Interviewer: What surface does this minibinder cover?

Designer: A mostly helical face of a Bacillota Stp1/IreP family PP2C-type Ser/Thr phosphatase, where a hydrophobic patch borders acidic side chains. All structures and outcomes here are computed predictions, untested by experiment.

Interviewer: The target is: MNSFGITDRGKVRRENQDSFLIERIDERGCLIAVLCDGMGGERAGNIASDLAAKAFVAYVSEKLSASKAERPDIRSMMTKACNEANNMVYGYSCFDSNYTGMGTTLVAAVVEENRVFVLNVGDSRAYRISKNKLTQITKDHSLVQEMLDRGELTPEEAYRHPRKNVITRALGVDENVPSDIFVPRLLKGDLLMLCSDGLTNMLTEKDILEFAKIYRDPLSLGRVLMDEALRRGARDNVTIVIISK

The starting binder is: GVAIVRISDNLDEAAVDELEEVFKEAGLDEVKVQRVRDEDGKVNIAFVFMPKSLLDPDGDIKILDDPEDPESKLIKLNNGAIIRARVRIFFI

Computed backbone of the complex, before any changes:
């Protein structure tokens, strides 16, 4: 497995409130990747995203390293890791009142030789990229996505909706946060991409696929997508994690 | 800065209550303990939030290796109290 992660503040924002981590568990032949898009004033979003990413990876890494099972319950581990990350961010916001209301998205993957698991809270995304097709694995936890699902908006109306940036789930807001888990099928040669909305606000899925047809390795694809998002004026923080099987 | 000490293994409600009392008896009012529950409602982890300075070399709390168990640490407080636990520390 090969992987690459990259993050940039962008052209407009004062701070980079995104965080990512990639960790290998060589004894298991697996990889843990997490991307968090932080929100809150000043440094609050940075603290929220960094803490959530670290807490999630620490939990999964510890449980995988300690497990003697041949096929550990990765779904349960990821759900519990998300719960601990949520409680840690929420607990910190309660401990230090300067950070009340801070929160973060979280999108994560655990990649094994034969299995891939994705967990999502918020509007950061995971994509499967084959040679000719890009498919969103996750479904955004956003107001407009809920309206789309109910048939209340067309895709065009959602794109220009005045509240298109309103998310409906985040870590750190409440004691409990529901997460979504996906088990996508990744074939050899497919790419898994995690990204914050800073990428997808600048590049369409068609744009991303066109670059992915040319640049098939994680480092080259991640750099060209970042360079293009920045060239287009990156209005938000941009974070990209790419994994190849 | 802030330190978060994650305590695991052999926790239940009474153990967390005792943990809170130990910090209170040591006069460490800046320390806050959060219990974390699993899906069955049982306590299995505690987060201990504190100013990072309490863990400085001259601070009131020392985290020491446990000579009897390499997977545990000894949390030694300024009043001599010792807490044995599996510990992971996060710094902010």

Each mutant edits the parent, the best binder so far. Does Arg6→His/Arg86→Asn improve or worsen binding?

Designer: It greatly worsens predicted binding. Both arginines form salt bridges with target Glu62, and Arg6 also with target Glu84. The mutant has no reliable pose. Lost charge pairing may matter, but neither edit can be blamed alone.

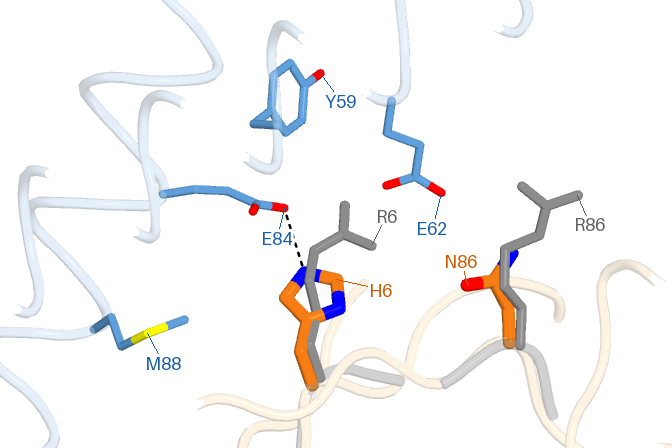
Arg6→His/Arg86→Asn near target Glu62 and Glu84, with old side chains gray, new ones orange and target residues blue. Only one of the repeated predictions is pictured each time, with dashes for its possible hydrogen bonds; a bond that most other predictions lack is treated as absent in the text.

Interviewer: Does Val31→Ile/Phe47→Tyr make the binder stick better?

Designer: No, predicted binding is worse. Binder Val31 sits in a loop without steady contact, while Phe47 rests against target Asn87 and Met88. The mutant's placement is uncertain, leaving the cause unclear.

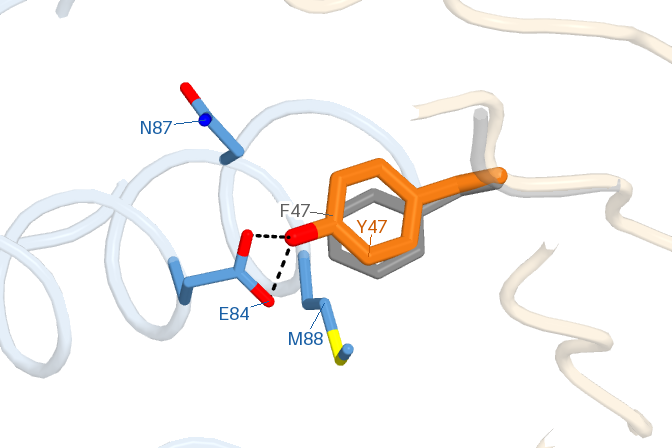
Phe47→Tyr beside target Glu84, Asn87 and Met88.

Interviewer: Tell me whether Val2→Ala/Phe47→Tyr affects binding.

Designer: It doesn't appear to in the predictions, so the parent stays. The smaller Ala2 keeps target Tyr92 but loses Phe95. Tyr47 adds a hydrogen bond to target Glu84, while binder Gln34, Val36 and Ile45 lose contacts. Gains and losses may cancel.

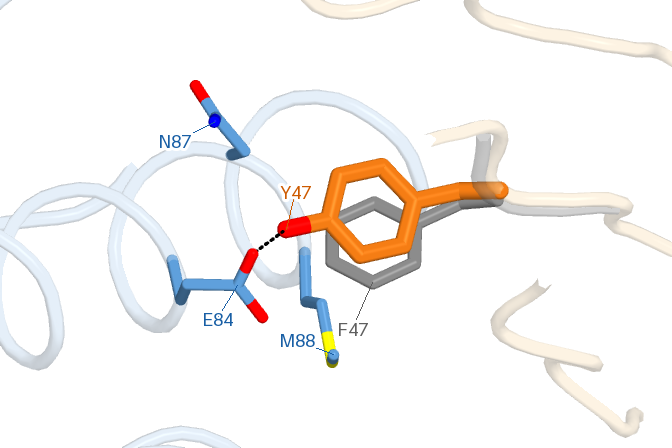
Phe47→Tyr with target Glu84, Asn87 and Met88.

Interviewer: Any binding penalty from Phe49→Asn/Arg86→Gln?

Designer: Yes, a large predicted penalty, with no dependable pose. Phe49, on strand 3, covers target Gly91, Tyr92 and Phe95, which probably suit a small polar amide poorly. Gln86 also lacks the charge that pairs with target Glu62.

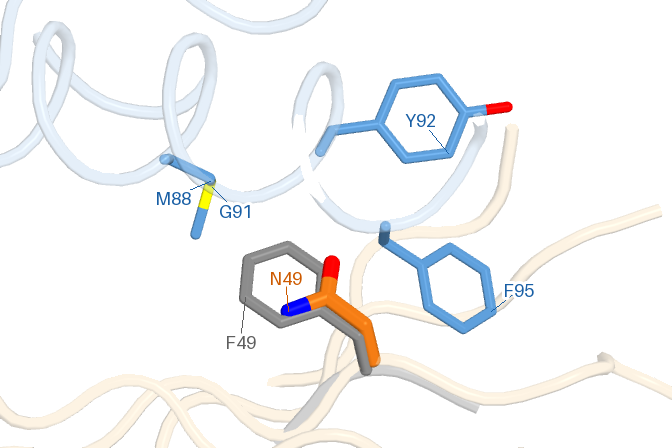
Phe49→Asn near target Gly91, Tyr92 and Phe95.

Interviewer: Is Arg6→Phe/Phe90→Met expected to increase affinity?

Designer: No, a steep decrease is expected, and the pose is unresolved. The binder gives up Arg6's salt bridges and the ring lying against target Lys54, Ala55, Ala58 and Met88. Either loss could contribute.

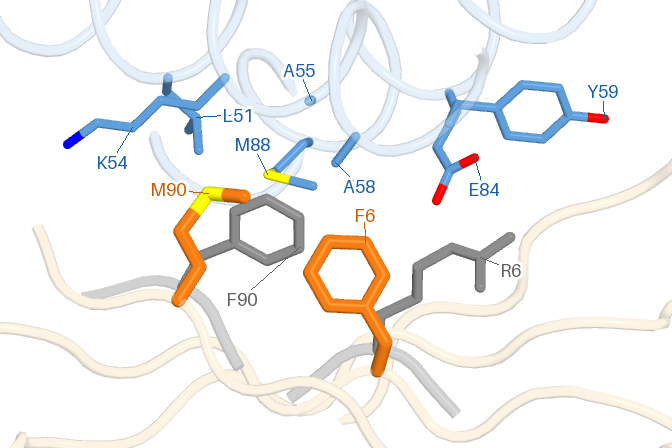
Arg6→Phe/Phe90→Met among target Lys54, Ala58, Glu84 and Met88.

Interviewer: Is Lys32→Arg/Phe90→Tyr a stronger binder than the parent, or a weaker one?

Designer: A stronger one, as modelled, and it becomes the parent. Arg32, on strand 2, reaches target Cys94 as well as Phe95. Binder Tyr90 keeps only target Met88, and other contacts shift both ways. Arginine's reach may help, but the edits share the credit.

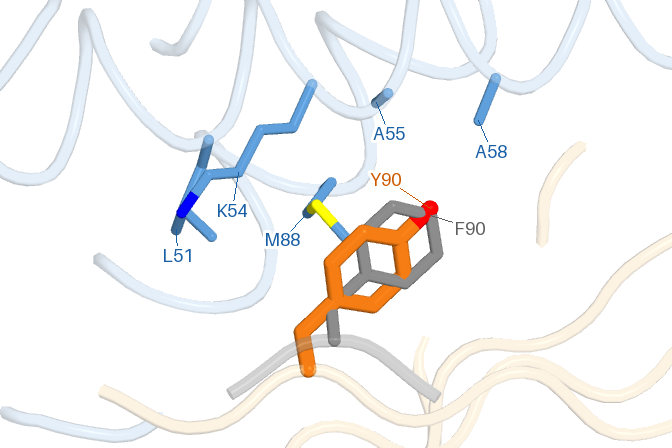
Phe90→Tyr near target Lys54, Ala55, Ala58 and Met88.

Interviewer: Does Ile4→Asp/Arg32→Tyr improve or worsen binding?

Designer: It sharply worsens predicted binding, leaving no trustworthy pose. Ile4, on strand 1, nestles against target Leu51 and Met88, where burying a carboxylate is probably costly. Replacing Arg32 beside target Cys94 and Phe95 may also hurt.

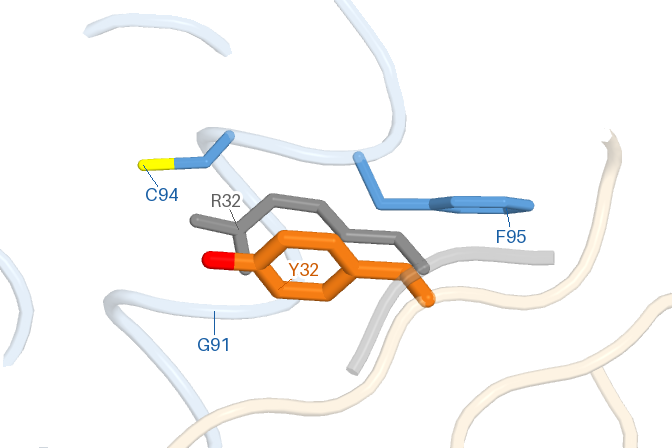
Arg32→Tyr, laid onto the parent's pose, near target Cys94 and Phe95.

Interviewer: Does Val2→Ile/Gln34→Lys make it stick better?

Designer: No, computed binding is much worse. Ile2 retains target Tyr92 and Phe95. Gln34 hydrogen-bonds to target Asn87 and touches target Tyr90 and Gly91; lysine trades that for a salt bridge to the target's loop residue Glu175, apparently without enough compensation.

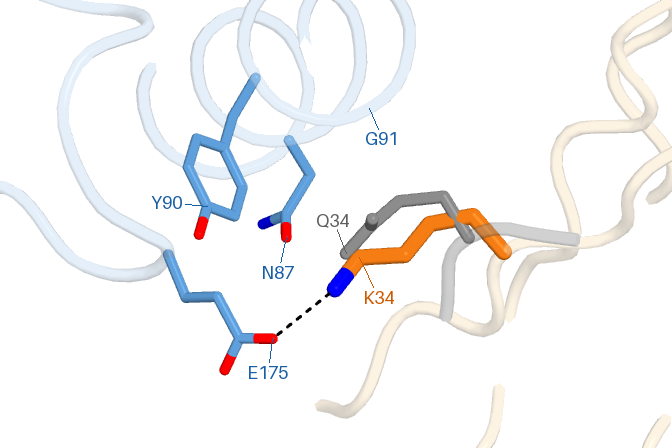
Gln34→Lys with target Asn87, Tyr90, Gly91 and Glu175.

Interviewer: Does Glu30→Asp affect binding?

Designer: It isn't predicted to, and the parent stays. Either acid in this binder loop only grazes target Phe95. Elsewhere, Ile92 gains contact with target Tyr92, while Gln34 loses its hydrogen bond to target Asn87.

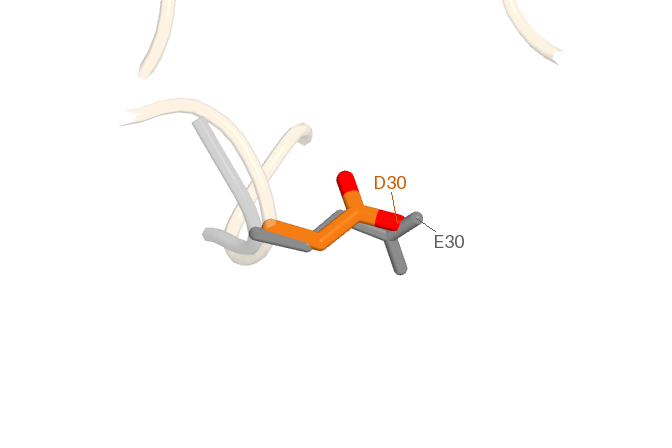
Glu30→Asp, with no target residue close enough to draw.

Interviewer: Any penalty from Arg6→Lys/Ile92→Leu?

Designer: Yes, a heavy one is predicted. Lys6 keeps the salt bridges to target Glu62 and Glu84, and Leu92 exchanges target Ile47 for Tyr92. Gln34's hydrogen bond and Phe49's contact with target Met88 disappear, but these modest shifts don't readily explain the drop.

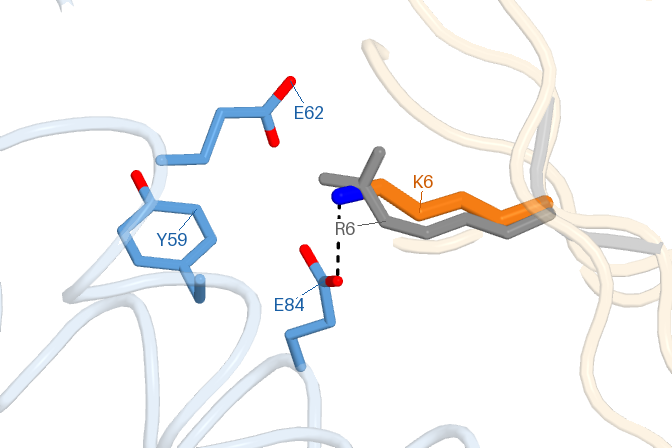
Arg6→Lys near target Tyr59, Glu62 and Glu84.

Interviewer: Is Arg6→Ile/Glu30→Tyr expected to raise affinity?

Designer: No, a large decrease is expected. Ile6 touches target Met88 but cannot pair with the target's glutamates, while Tyr30 only brushes target Phe95. Losing polarity at binder position 6 plausibly matters, although binder Arg88 gains a salt bridge to target Glu84.

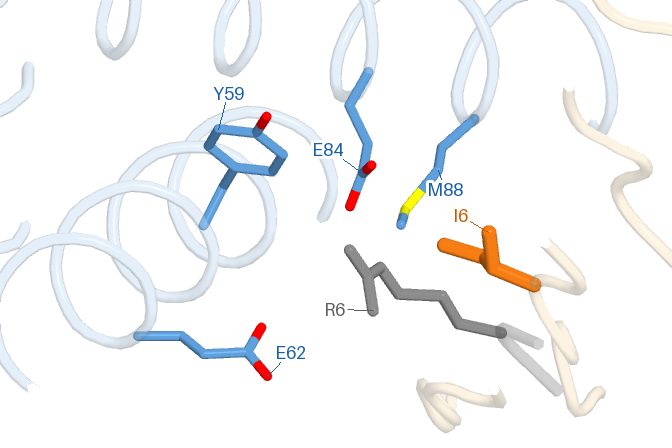
Arg6→Ile beside target Glu62, Glu84 and Met88.

Interviewer: Is Glu30→Val/Tyr90→Glu stronger or weaker than the parent?

Designer: Far weaker in the predictions, with no settled placement. Binder position 30 is peripheral, whereas binder Tyr90 meets target Met88. An acid probably suits that hydrophobic spot poorly, though the edits aren't separated.

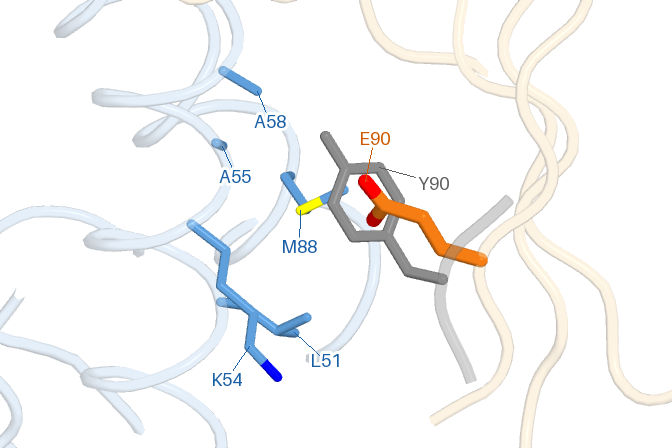
Tyr90→Glu, laid onto the parent's pose, near target Leu51, Lys54 and Met88.

Interviewer: Does Ile45→Ala/Ile92→Val improve or worsen binding?

Designer: It improves predicted binding, and both edits carry forward. Ala45, like the isoleucine, only skims target Glu84. The terminal Val92 keeps target Ile47 and Leu51 and adds Tyr92, while binder Val36 shifts from target Asn87 to Glu84. Smaller side chains may let the sheet settle more snugly.

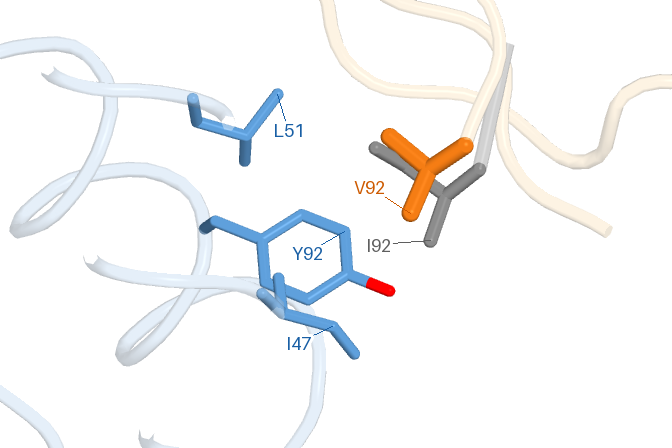
Ile92→Val among target Ile47, Leu51 and Tyr92.

Interviewer: Tell me whether Val2→Ile/Ile4→Ala affects binding.

Designer: It seems to: modelled binding weakens greatly, and the pose becomes uncertain. Alanine probably underfills Ile4's place against target Leu51 and Met88. However, Val2→Ile, beside target Tyr92 and Phe95, also appears in an earlier weakened mutant and may contribute.

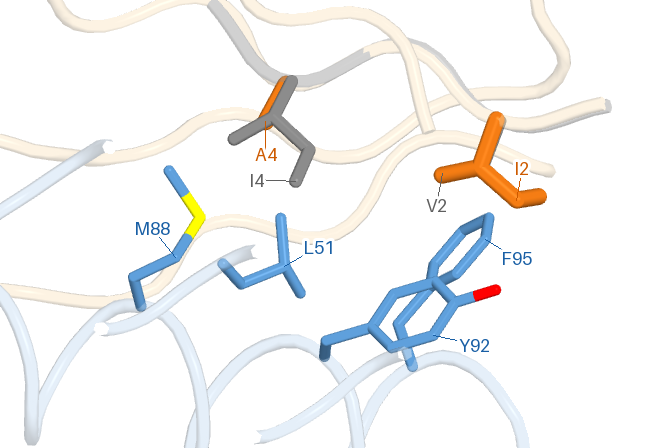
Val2→Ile/Ile4→Ala near target Leu51, Met88, Tyr92 and Phe95.

Interviewer: Any penalty from Arg37→Tyr/Phe47→Leu?

Designer: Yes, a penalty is predicted. Binder position 37 loses its backbone hydrogen bond to target Asn83. Leu47 keeps target Asn87 and Met88 but no longer reaches Glu84, and binder Gln34 loses packing. Together, these changes may loosen the hold on that helix.

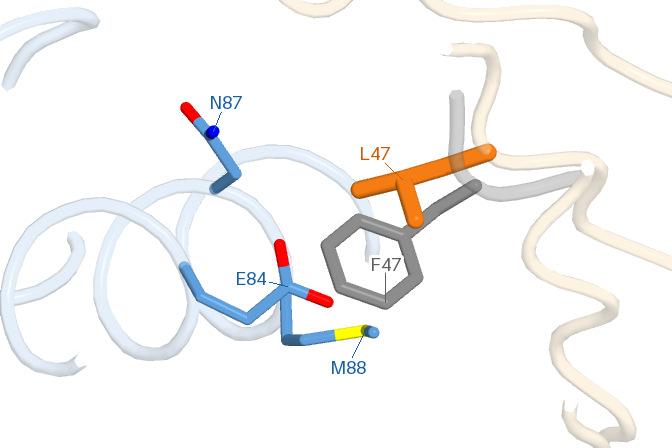
Phe47→Leu beside target Glu84, Asn87 and Met88.

Interviewer: Is Arg6→His expected to increase affinity?

Designer: Yes, an increase is expected, and this mutant becomes the parent. His6 replaces arginine's salt bridge to target Glu84 with a hydrogen bond, and binder Val36 regains target Asn87. A compact polar partner apparently suffices. That casts suspicion on Arg86→Asn in the first mutant, although the parent differs.

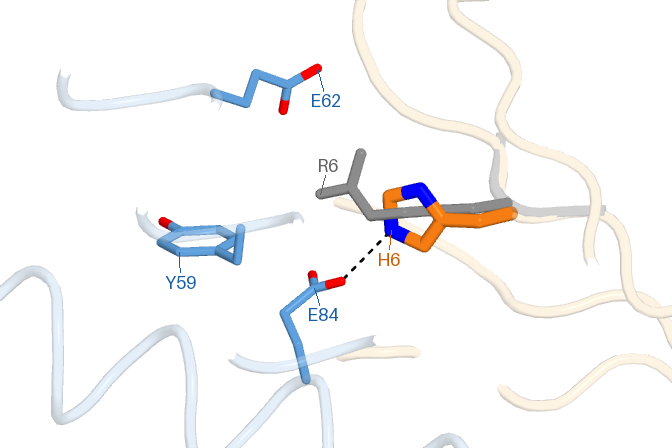
Arg6→His near target Tyr59, Glu62 and Glu84.

Interviewer: Which design is best overall?

Designer: The one carrying Arg6→His/Lys32→Arg/Ile45→Ala/Phe90→Tyr/Ile92→Val, predicted to bind far better than the start. Its sequence is: GVAIVHISDNLDEAAVDELEEVFKEAGLDEVRVQRVRDEDGKVNAAFVFMPKSLLDPDGDIKILDDPEDPESKLIKLNNGAIIRARVRIYFV

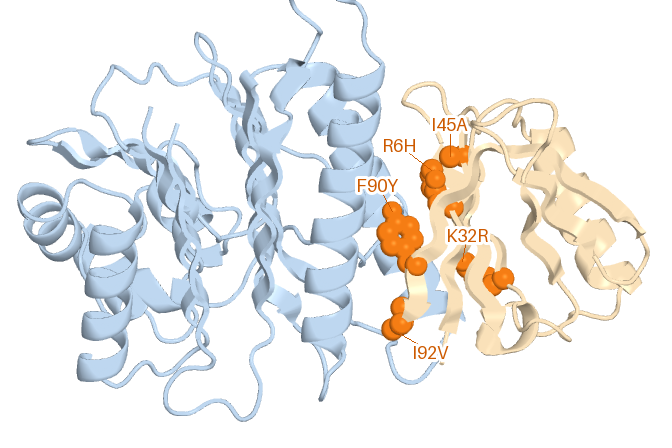
The final complex, with the target pale blue, the binder pale orange and side chains that differ from the start as orange spheres.

Interviewer: What does this target want from a binder?

Designer: The predictions favor a hydrophobic sheet face over target Leu51, Met88, Tyr92 and Phe95. The binder supplies branched side chains at Val2, Ile4 and Val92, and aromatic rings at Phe47, Phe49 and Tyr90, while position 45 can be small.

Around that core, they favor His6 hydrogen-bonding to target Glu84, Gln34 to target Asn87, and the backbone of Arg37 to target Asn83. Binder Arg86 and Arg88 provide positive charge for the target's glutamates, and Arg32 lies along target Cys94 and Phe95.

They argue against acids at binder positions 4 and 90, shrinking Ile4, a small polar residue at 49, lysine at 34, a hydrophobic residue at 6, or neutralizing Arg86. Each warning comes from paired edits, so individual blame remains an inference.